The target is adhesion G-protein coupled receptor G6 from Amphibalanus amphitrite, possibly just one domain of it: MFRLTICLLVLGAALAKPAEKASDKSANHAAALKSEMLHSQKTAIEVGESRGLSDEPQPLPKPTTNSTDLRQMSYFVLNSGQYYFASTNYPNDDYPNYDYFSFVLDTASGYPMEIYCNPFDVESHPNCDYDWLQLDYTKYCGSGAFYYYGTPIVVEFSSDGSITRPGFYCRVTVP

The starting binder is an antibody Fv: VH: QVQLQESGPGLVKPSETLSLTCTVSGFSVTDDKWHWVRQAPGKGLEWLGVIYGFGQTNYNTPFTSRLTISVDTSKNQFSLKLSSVTAADTAVYYCARSELFGFDHWGQGTLVTVSS VL: EIVLTQSPDFQSVTPKEKVTITCRASQSIKKALHWYQQKPDQSPKLLIKHASTLESGIPSRFSGSGSGTDFTLTINSLEAEDAATYYCQQAFTPSLTFGQGTKLEIK

The predicted pose of the binder on its target:
Amino acid sequence: MFRLTICLLVLGAALAKPAEKASDKSANHAAALKSEMLHSQKTAIEVGESRGLSDEPQPLPKPTTNSTDLRQMSYFVLNSGQYYFASTNYPNDDYPNYDYFSFVLDTASGYPMEIYCNPFDVESHPNCDYDWLQLDYTKYCGSGAFYYYGTPIVVEFSSDGSITRPGFYCRVTVP
Amino acid sequence: QVQLQESGPGLVKPSETLSLTCTVSGFSVTDDKWHWVRQAPGKGLEWLGVIYGFGQTNYNTPFTSRLTISVDTSKNQFSLKLSSVTAADTAVYYCARSELFGFDHWGQGTLVTVSS
Amino acid sequence: EIVLTQSPDFQSVTPKEKVTITCRASQSIKKALHWYQQKPDQSPKLLIKHASTLESGIPSRFSGSGSGTDFTLTINSLEAEDAATYYCQQAFTPSLTFGQGTKLEIK
């Protein structure tokens, strides 16, 4: 009788979900920030065609800067296709402690893109205060798959000084 | 070819739960986004909500307290439950598939009347 | 919530003429707008996606234009079978909304 197996299943049951506190008043401030960013002069990196038009997503370029300042983030303009980004060391190892990366995704067409993160396994916390992947104003932690839809999308990942997890793989579909 | 077919009771009493099922053929329900849209007689289209094939949902704000959308992967179906119905919930109910939130496939629709 | 306002609500039109229907969004939705045709007792039919892309199988007399907040559906040389109600729909946010509809009748 393997009672320890039941305990492991309970620990693995945490589902990634948006932080509830981000939804109401910060939405107006965030819309102003996205608008300001769109009007600022930026060097956009156009991400080209997916040759062969296969189901296999192509990796996003490596960001040239990893800044918390929206105006300094690498800005990728995606043409129609499928792309991916993943946590550092994925799939071979857990993401490291004290990791951070950031970038902005936009579409050449102006039509929203879809991000699908599966698998997703990041240190759990009710408010995602430790390790988190943030898409715009929504932080994700814990385990489970999710979809996110928008354009542009600000992407940030941060890990603190302890407890690493396998991380994530996120597909980006641009119409 | 993808086909969608609504099924369920055409008559529901006030205060009860409206329950509909959409059967999907020609495509796996787990691989896409599935919607419910309704249309009151003589009125426009109203989006109710979406379910992704893995169970993530997003509901139109007025319905968040009453609406449940679920998926049954073994039957390749998704379903709608709308609780505490009134005459205002009388409508033709459509199930639909979206490709990046453009509705490219629709069921034929089923009229549900809420009456005593 | 993004509100879509169509104009006109109703239009009586003569065959062979050009018809223009507008959709105005309460905020910028870039090109994330779709158009549908619905004939009586039928399901809606996707006509135009991404503001201007004609769906496969739709006659070339239909076209769409616009970006941001102002969008137009145009029917060049109207035919009798085009009598229907037309809806715009935004796909900019995951909370999808439709316009109130524009009904076209012949004559």

Heavy and light chain residues carry the prefixes H: and L:, target residues carry none, and numbering is sequential along each chain. All structures and effects come from comparing computed predictions, and none is measured.

The site spans strand residues D106, E114, Y116, Y147 and Y149, the loop from G110 to P112, and P175. Y111 is surrounded by L:A32, L:H34 and L:H50, and hydrogen bonds to L:H34 and the backbone of H:L100. Y149 meets H:F101, L:P94 and the backbone of L:A91, while Y147 rests against H:Y52 and H:Q56. Salt bridges join H:K33 to E114 and L:K30 to D106.

With L:K31L, in CDR-L1, this binder is predicted to grip the target about as well as the start. The lysine only grazes S109 and Y111, and the leucine brushes these and G110. Elsewhere, H:F54 picks up F146 and Y147. Position L:31 seems too lightly engaged for its charge to matter, and the start remains the running best.

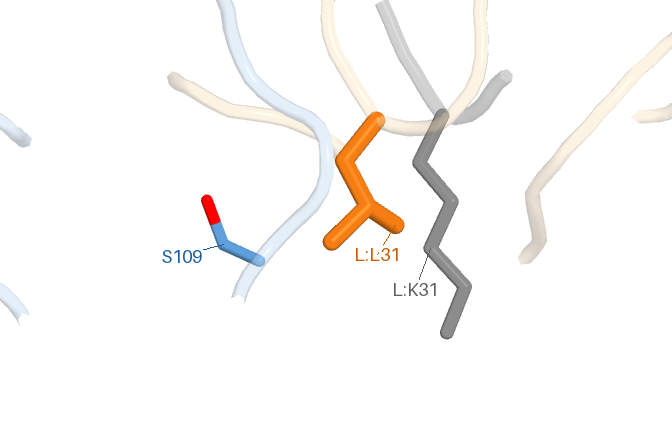
L:K31L beside S109, with the old side chain in gray, the new one in orange and the target in blue. Each close-up shows one of several predicted models, with close polar atoms joined by dashes; the description keeps to bonds found in a majority of the models.

I'd call H:F101W a heavy loser for predicted binding. This CDR-H3 phenylalanine lies against Y149, whereas the tryptophan variant cannot be placed on the target with confidence. The larger double ring may not fit the available space, and the phenylalanine stays.

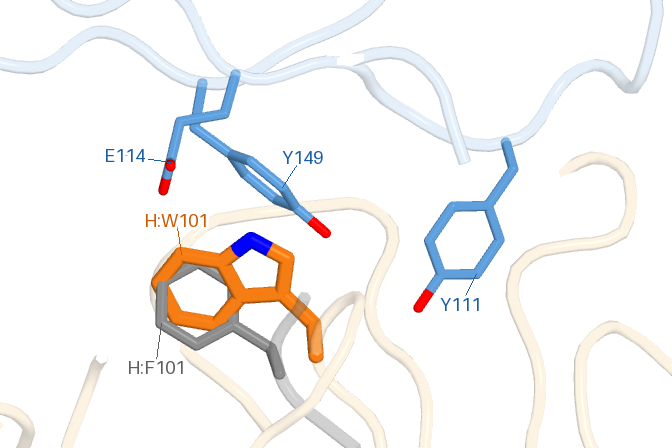
H:F101W with target residues Y111, E114 and Y149.

With L:A32S in place, modelled binding is far weaker than for the running best. The CDR-L1 alanine presses its methyl group against Y111, and the serine variant has no reliable pose. A hydroxyl is a small addition, but it may be costly to bury against an aromatic ring without a hydrogen bond partner. Alanine is kept.

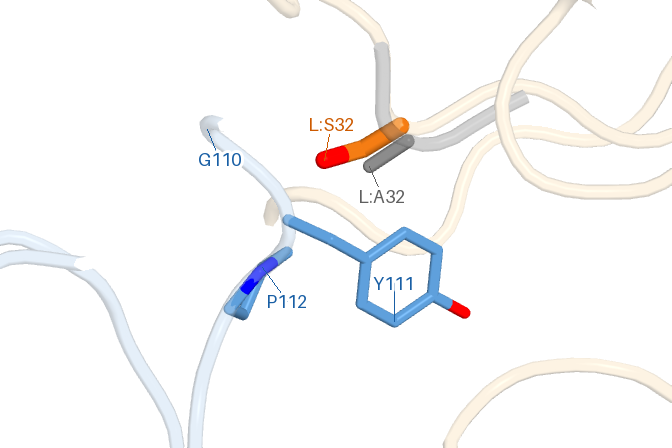
L:A32S laid onto the earlier design's pose, near G110, Y111 and P112.

With L:A91S, the binder's predicted hold on the target loosens sharply. The CDR-L3 alanine hydrogen bonds to Y149 through its backbone, which serine could also do in principle, yet no trustworthy complex emerges. Perhaps the extra hydroxyl crowds the close approach that this bond needs. The replacement is dropped.

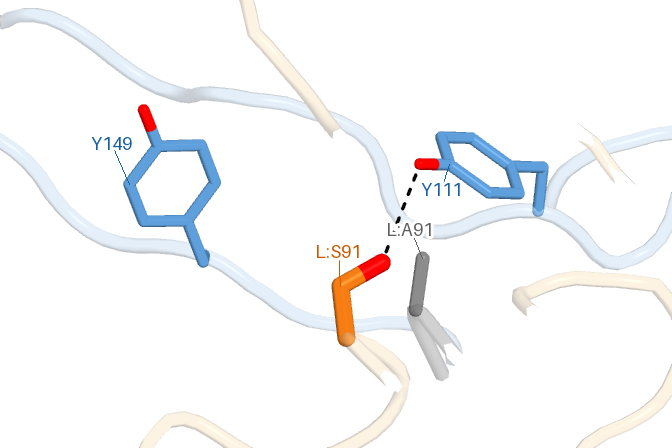
L:A91S with target residues Y111 and Y149.

Expected affinity after L:F92L is greatly reduced. The CDR-L3 phenylalanine sits against P112, while the leucine variant's placement is too uncertain to interpret. Aromatic faces pair well with proline rings, and a branched aliphatic side chain may be a poor substitute. The start is still the running best.

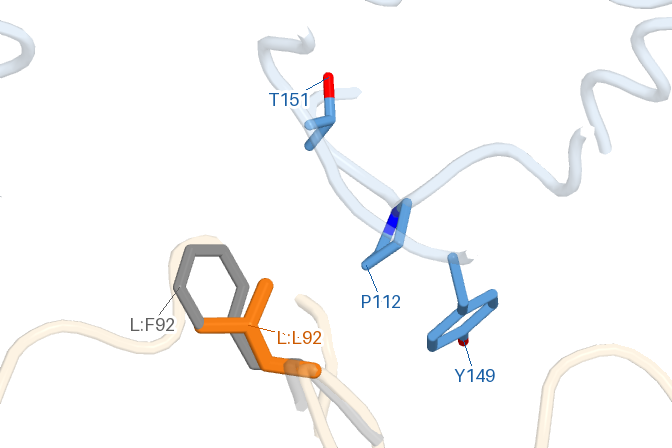
L:F92L laid onto the earlier design's pose, near P112, Y149 and T151.

With H:L100F, in CDR-H3, this binder is predicted to grip the target better. The leucine touches P175 and makes a backbone hydrogen bond to Y111. With phenylalanine the pose shifts, that bond is not seen, and the ring covers both T173 and P175. Its longer reach probably buries more target surface. This variant becomes the running best.

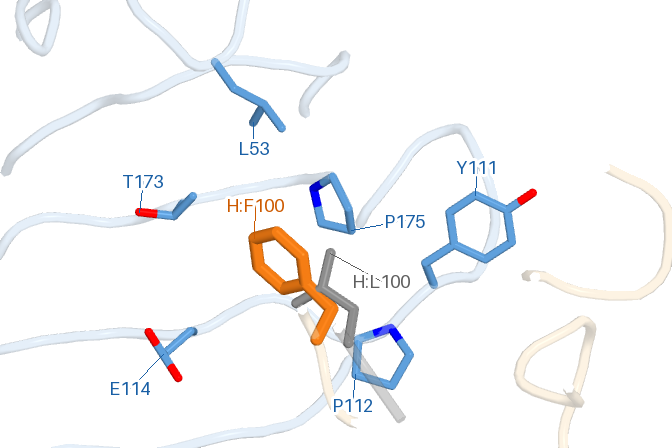
H:L100F among target residues including Y111, E114, T173 and P175.

I'd call L:K30R a winner for predicted binding. At this CDR-L1 position, lysine and arginine both form a salt bridge with D106 and lean on G110, so those contacts alone do not explain the gain. The pose shifts again, and the broader guanidinium group may allow a better overall seating. L:K30R is carried forward with H:L100F.

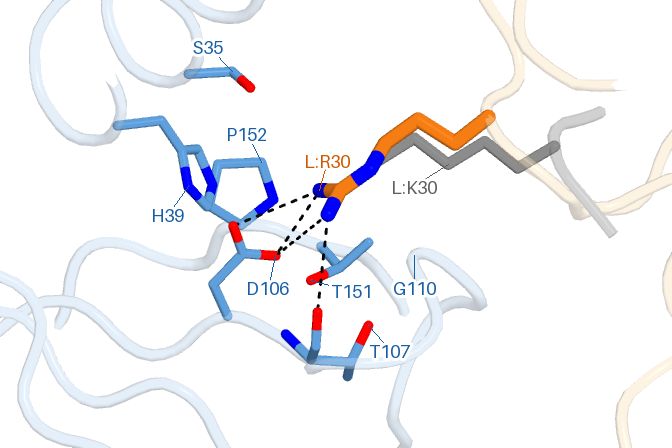
L:K30R among target residues including D106, T107 and G110.

With H:Y52H in place, computed binding is weaker than for the running best. Both side chains contact Y147 from CDR-H2, and the variant adds a contact between H:F100 and E114. The smaller, more polar imidazole probably covers Y147 less well, a reminder that keeping a contact need not preserve its quality. Tyrosine stays.

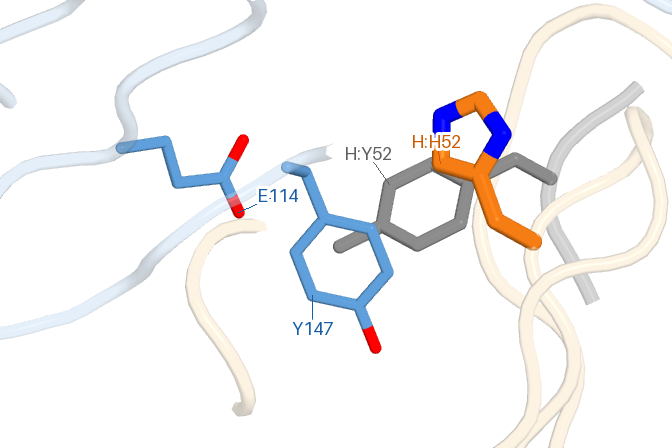
H:Y52H with target residues E114 and Y147.

With H:F101L, the modelled hold on the target loosens. Leucine still reaches Y149, and L:F92 regains contact with P112, but the replacement is not kept. Since both tryptophan and leucine do worse here, Y149 appears to favor a flat partner of about phenylalanine's size.

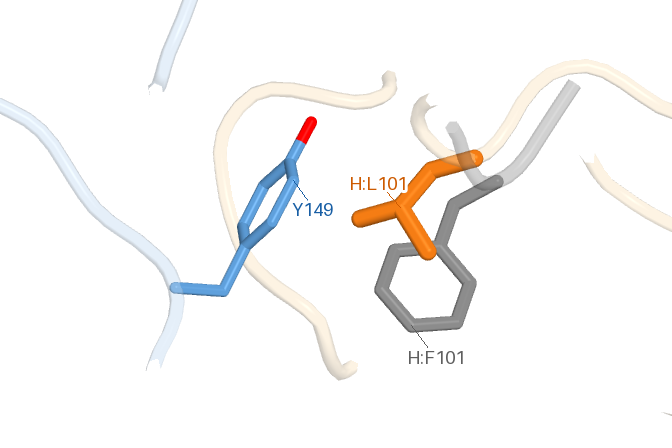
H:F101L beside target residue Y149.

Predicted affinity after H:G102R is improved. This CDR-H3 glycine has no consistent target contact, and the arginine only skims Y111. Meanwhile H:F100 gains contact with E114, and L:A32 loses one with P112. So light a touch hardly explains the result, which may instead reflect a steadier loop once the flexible glycine is gone. H:G102R joins the running best.

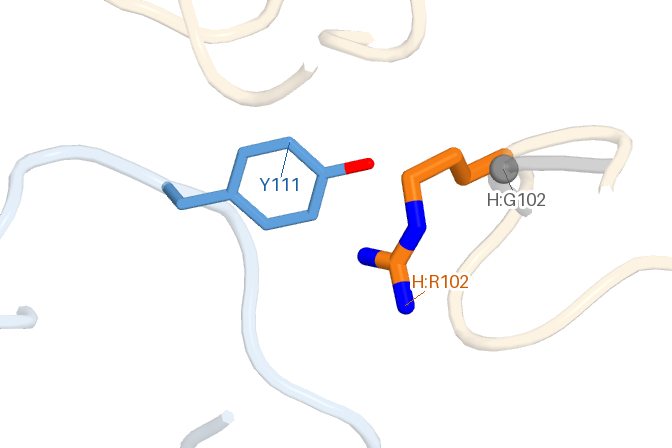
H:G102R beside target residue Y111.

With L:R30T, this binder is expected to grip the target about the same. In the running best, the arginine pairs with D106 and lies against L38 and G110. Threonine gives up the salt bridge and L38, but stays on G110 and hydrogen bonds to its backbone, as the pose shifts and L:F92 settles onto P112. These gains may offset the losses, so a positive charge does not look essential. Arginine is retained.

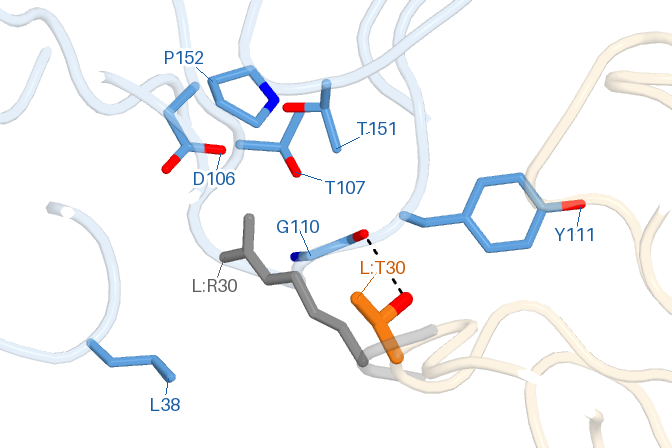
L:R30T among target residues including L38, D106 and G110.

I'd call L:T93V neutral for predicted binding. Threonine and valine have similar shapes, and each makes only glancing contact with Y149 from CDR-L3. The hydroxyl apparently contributes little, and the running best stands.

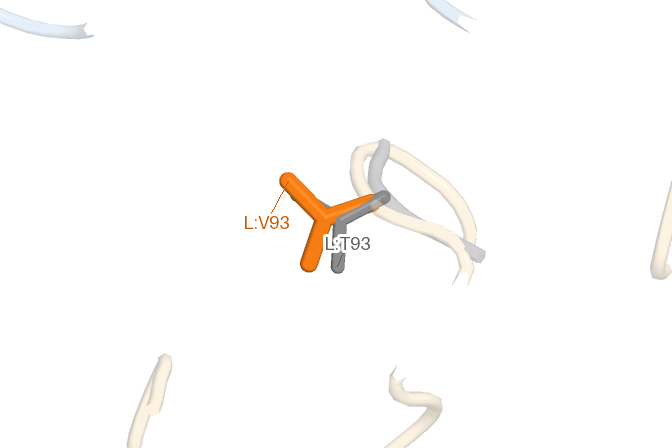
L:T93V, with no target residue close enough to be drawn.

With H:F100M in place, modelled binding is about the same as for the running best. The phenylalanine now contacts E114, T173 and P175, with the backbone hydrogen bond to Y111 present again. Methionine keeps that bond, E114 and P175, and trades T173 for M113 and Y149. Set beside the original leucine, this suggests that reach matters more than aromaticity here. Phenylalanine remains.

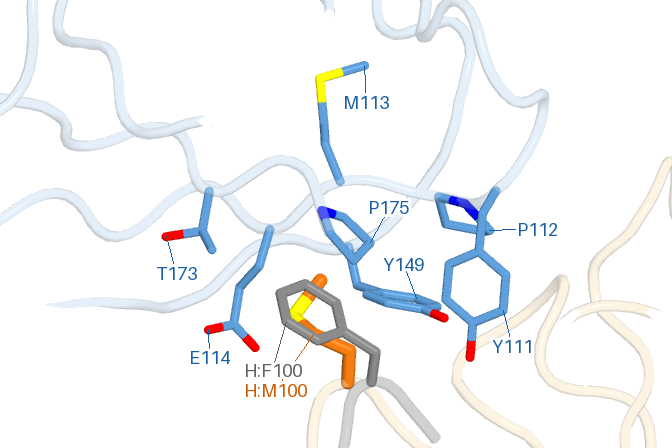
H:F100M among target residues including Y111, M113, E114, Y149, T173 and P175.

With L:F92Y, the binder's computed hold on the target is essentially unchanged. In the running best, the phenylalanine only brushes G110, P112, Y149 and T151. Tyrosine adds a hydrogen bond to the T151 backbone, which may merely repay the cost of taking its hydroxyl out of water. It is not adopted, but the contrast with leucine, tried in an earlier background, suggests that the ring matters.

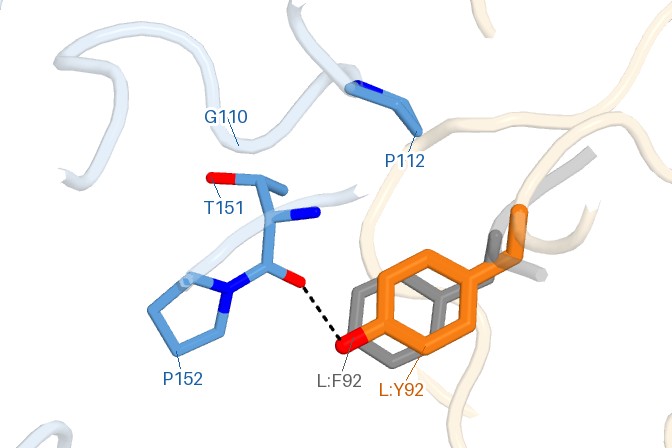
L:F92Y with target residues G110, P112, T151 and P152.

Expected affinity after H:F54Y is about the same. The CDR-H2 phenylalanine nestles among V10, Y116, A145, F146 and Y147, whereas tyrosine keeps only Y147. The contacts do not explain why this loss costs so little, and the running best is unchanged.

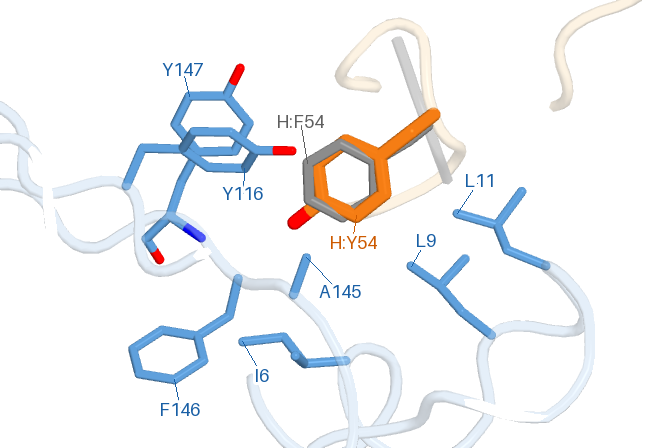
H:F54Y among target residues including Y116, A145, F146 and Y147.

The best design overall carries H:L100F, H:G102R and L:K30R. It is predicted to bind far better than the start, with a confidently modelled interface.

Its sequence is: VH: QVQLQESGPGLVKPSETLSLTCTVSGFSVTDDKWHWVRQAPGKGLEWLGVIYGFGQTNYNTPFTSRLTISVDTSKNQFSLKLSSVTAADTAVYYCARSEFFRFDHWGQGTLVTVSS VL: EIVLTQSPDFQSVTPKEKVTITCRASQSIRKALHWYQQKPDQSPKLLIKHASTLESGIPSRFSGSGSGTDFTLTINSLEAEDAATYYCQQAFTPSLTFGQGTKLEIK

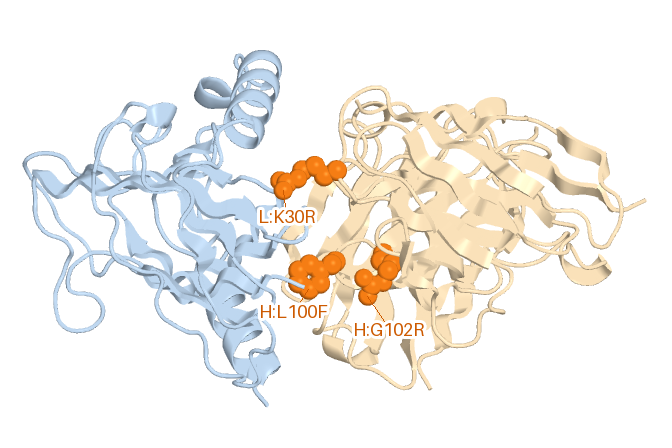
The whole final complex, with the target in pale blue, the binder in pale orange and the side chains that differ from the start as orange spheres.

For this target, the predictions favor a binder that fits closely around Y111, Y147 and Y149. That means alanine at L:32 and L:91, phenylalanine at H:101 against Y149, and tyrosine at H:52 against Y147. L:H34, L:H50, L:P94 and H:Q56 complete those contacts and H:K33 pairs with E114, though none of these is varied here.

They also favor a long hydrophobic side chain at H:100, either phenylalanine or methionine, and arginine over glycine at H:102. At L:30, arginine outranks lysine, and threonine does about as well as arginine through different contacts. Phenylalanine and tyrosine both suit L:92 and H:54, while L:31 and L:93 tolerate the hydrophobic replacements tried. The replacements to avoid are serine at L:32 or L:91, tryptophan or leucine at H:101, histidine at H:52 and leucine at L:92.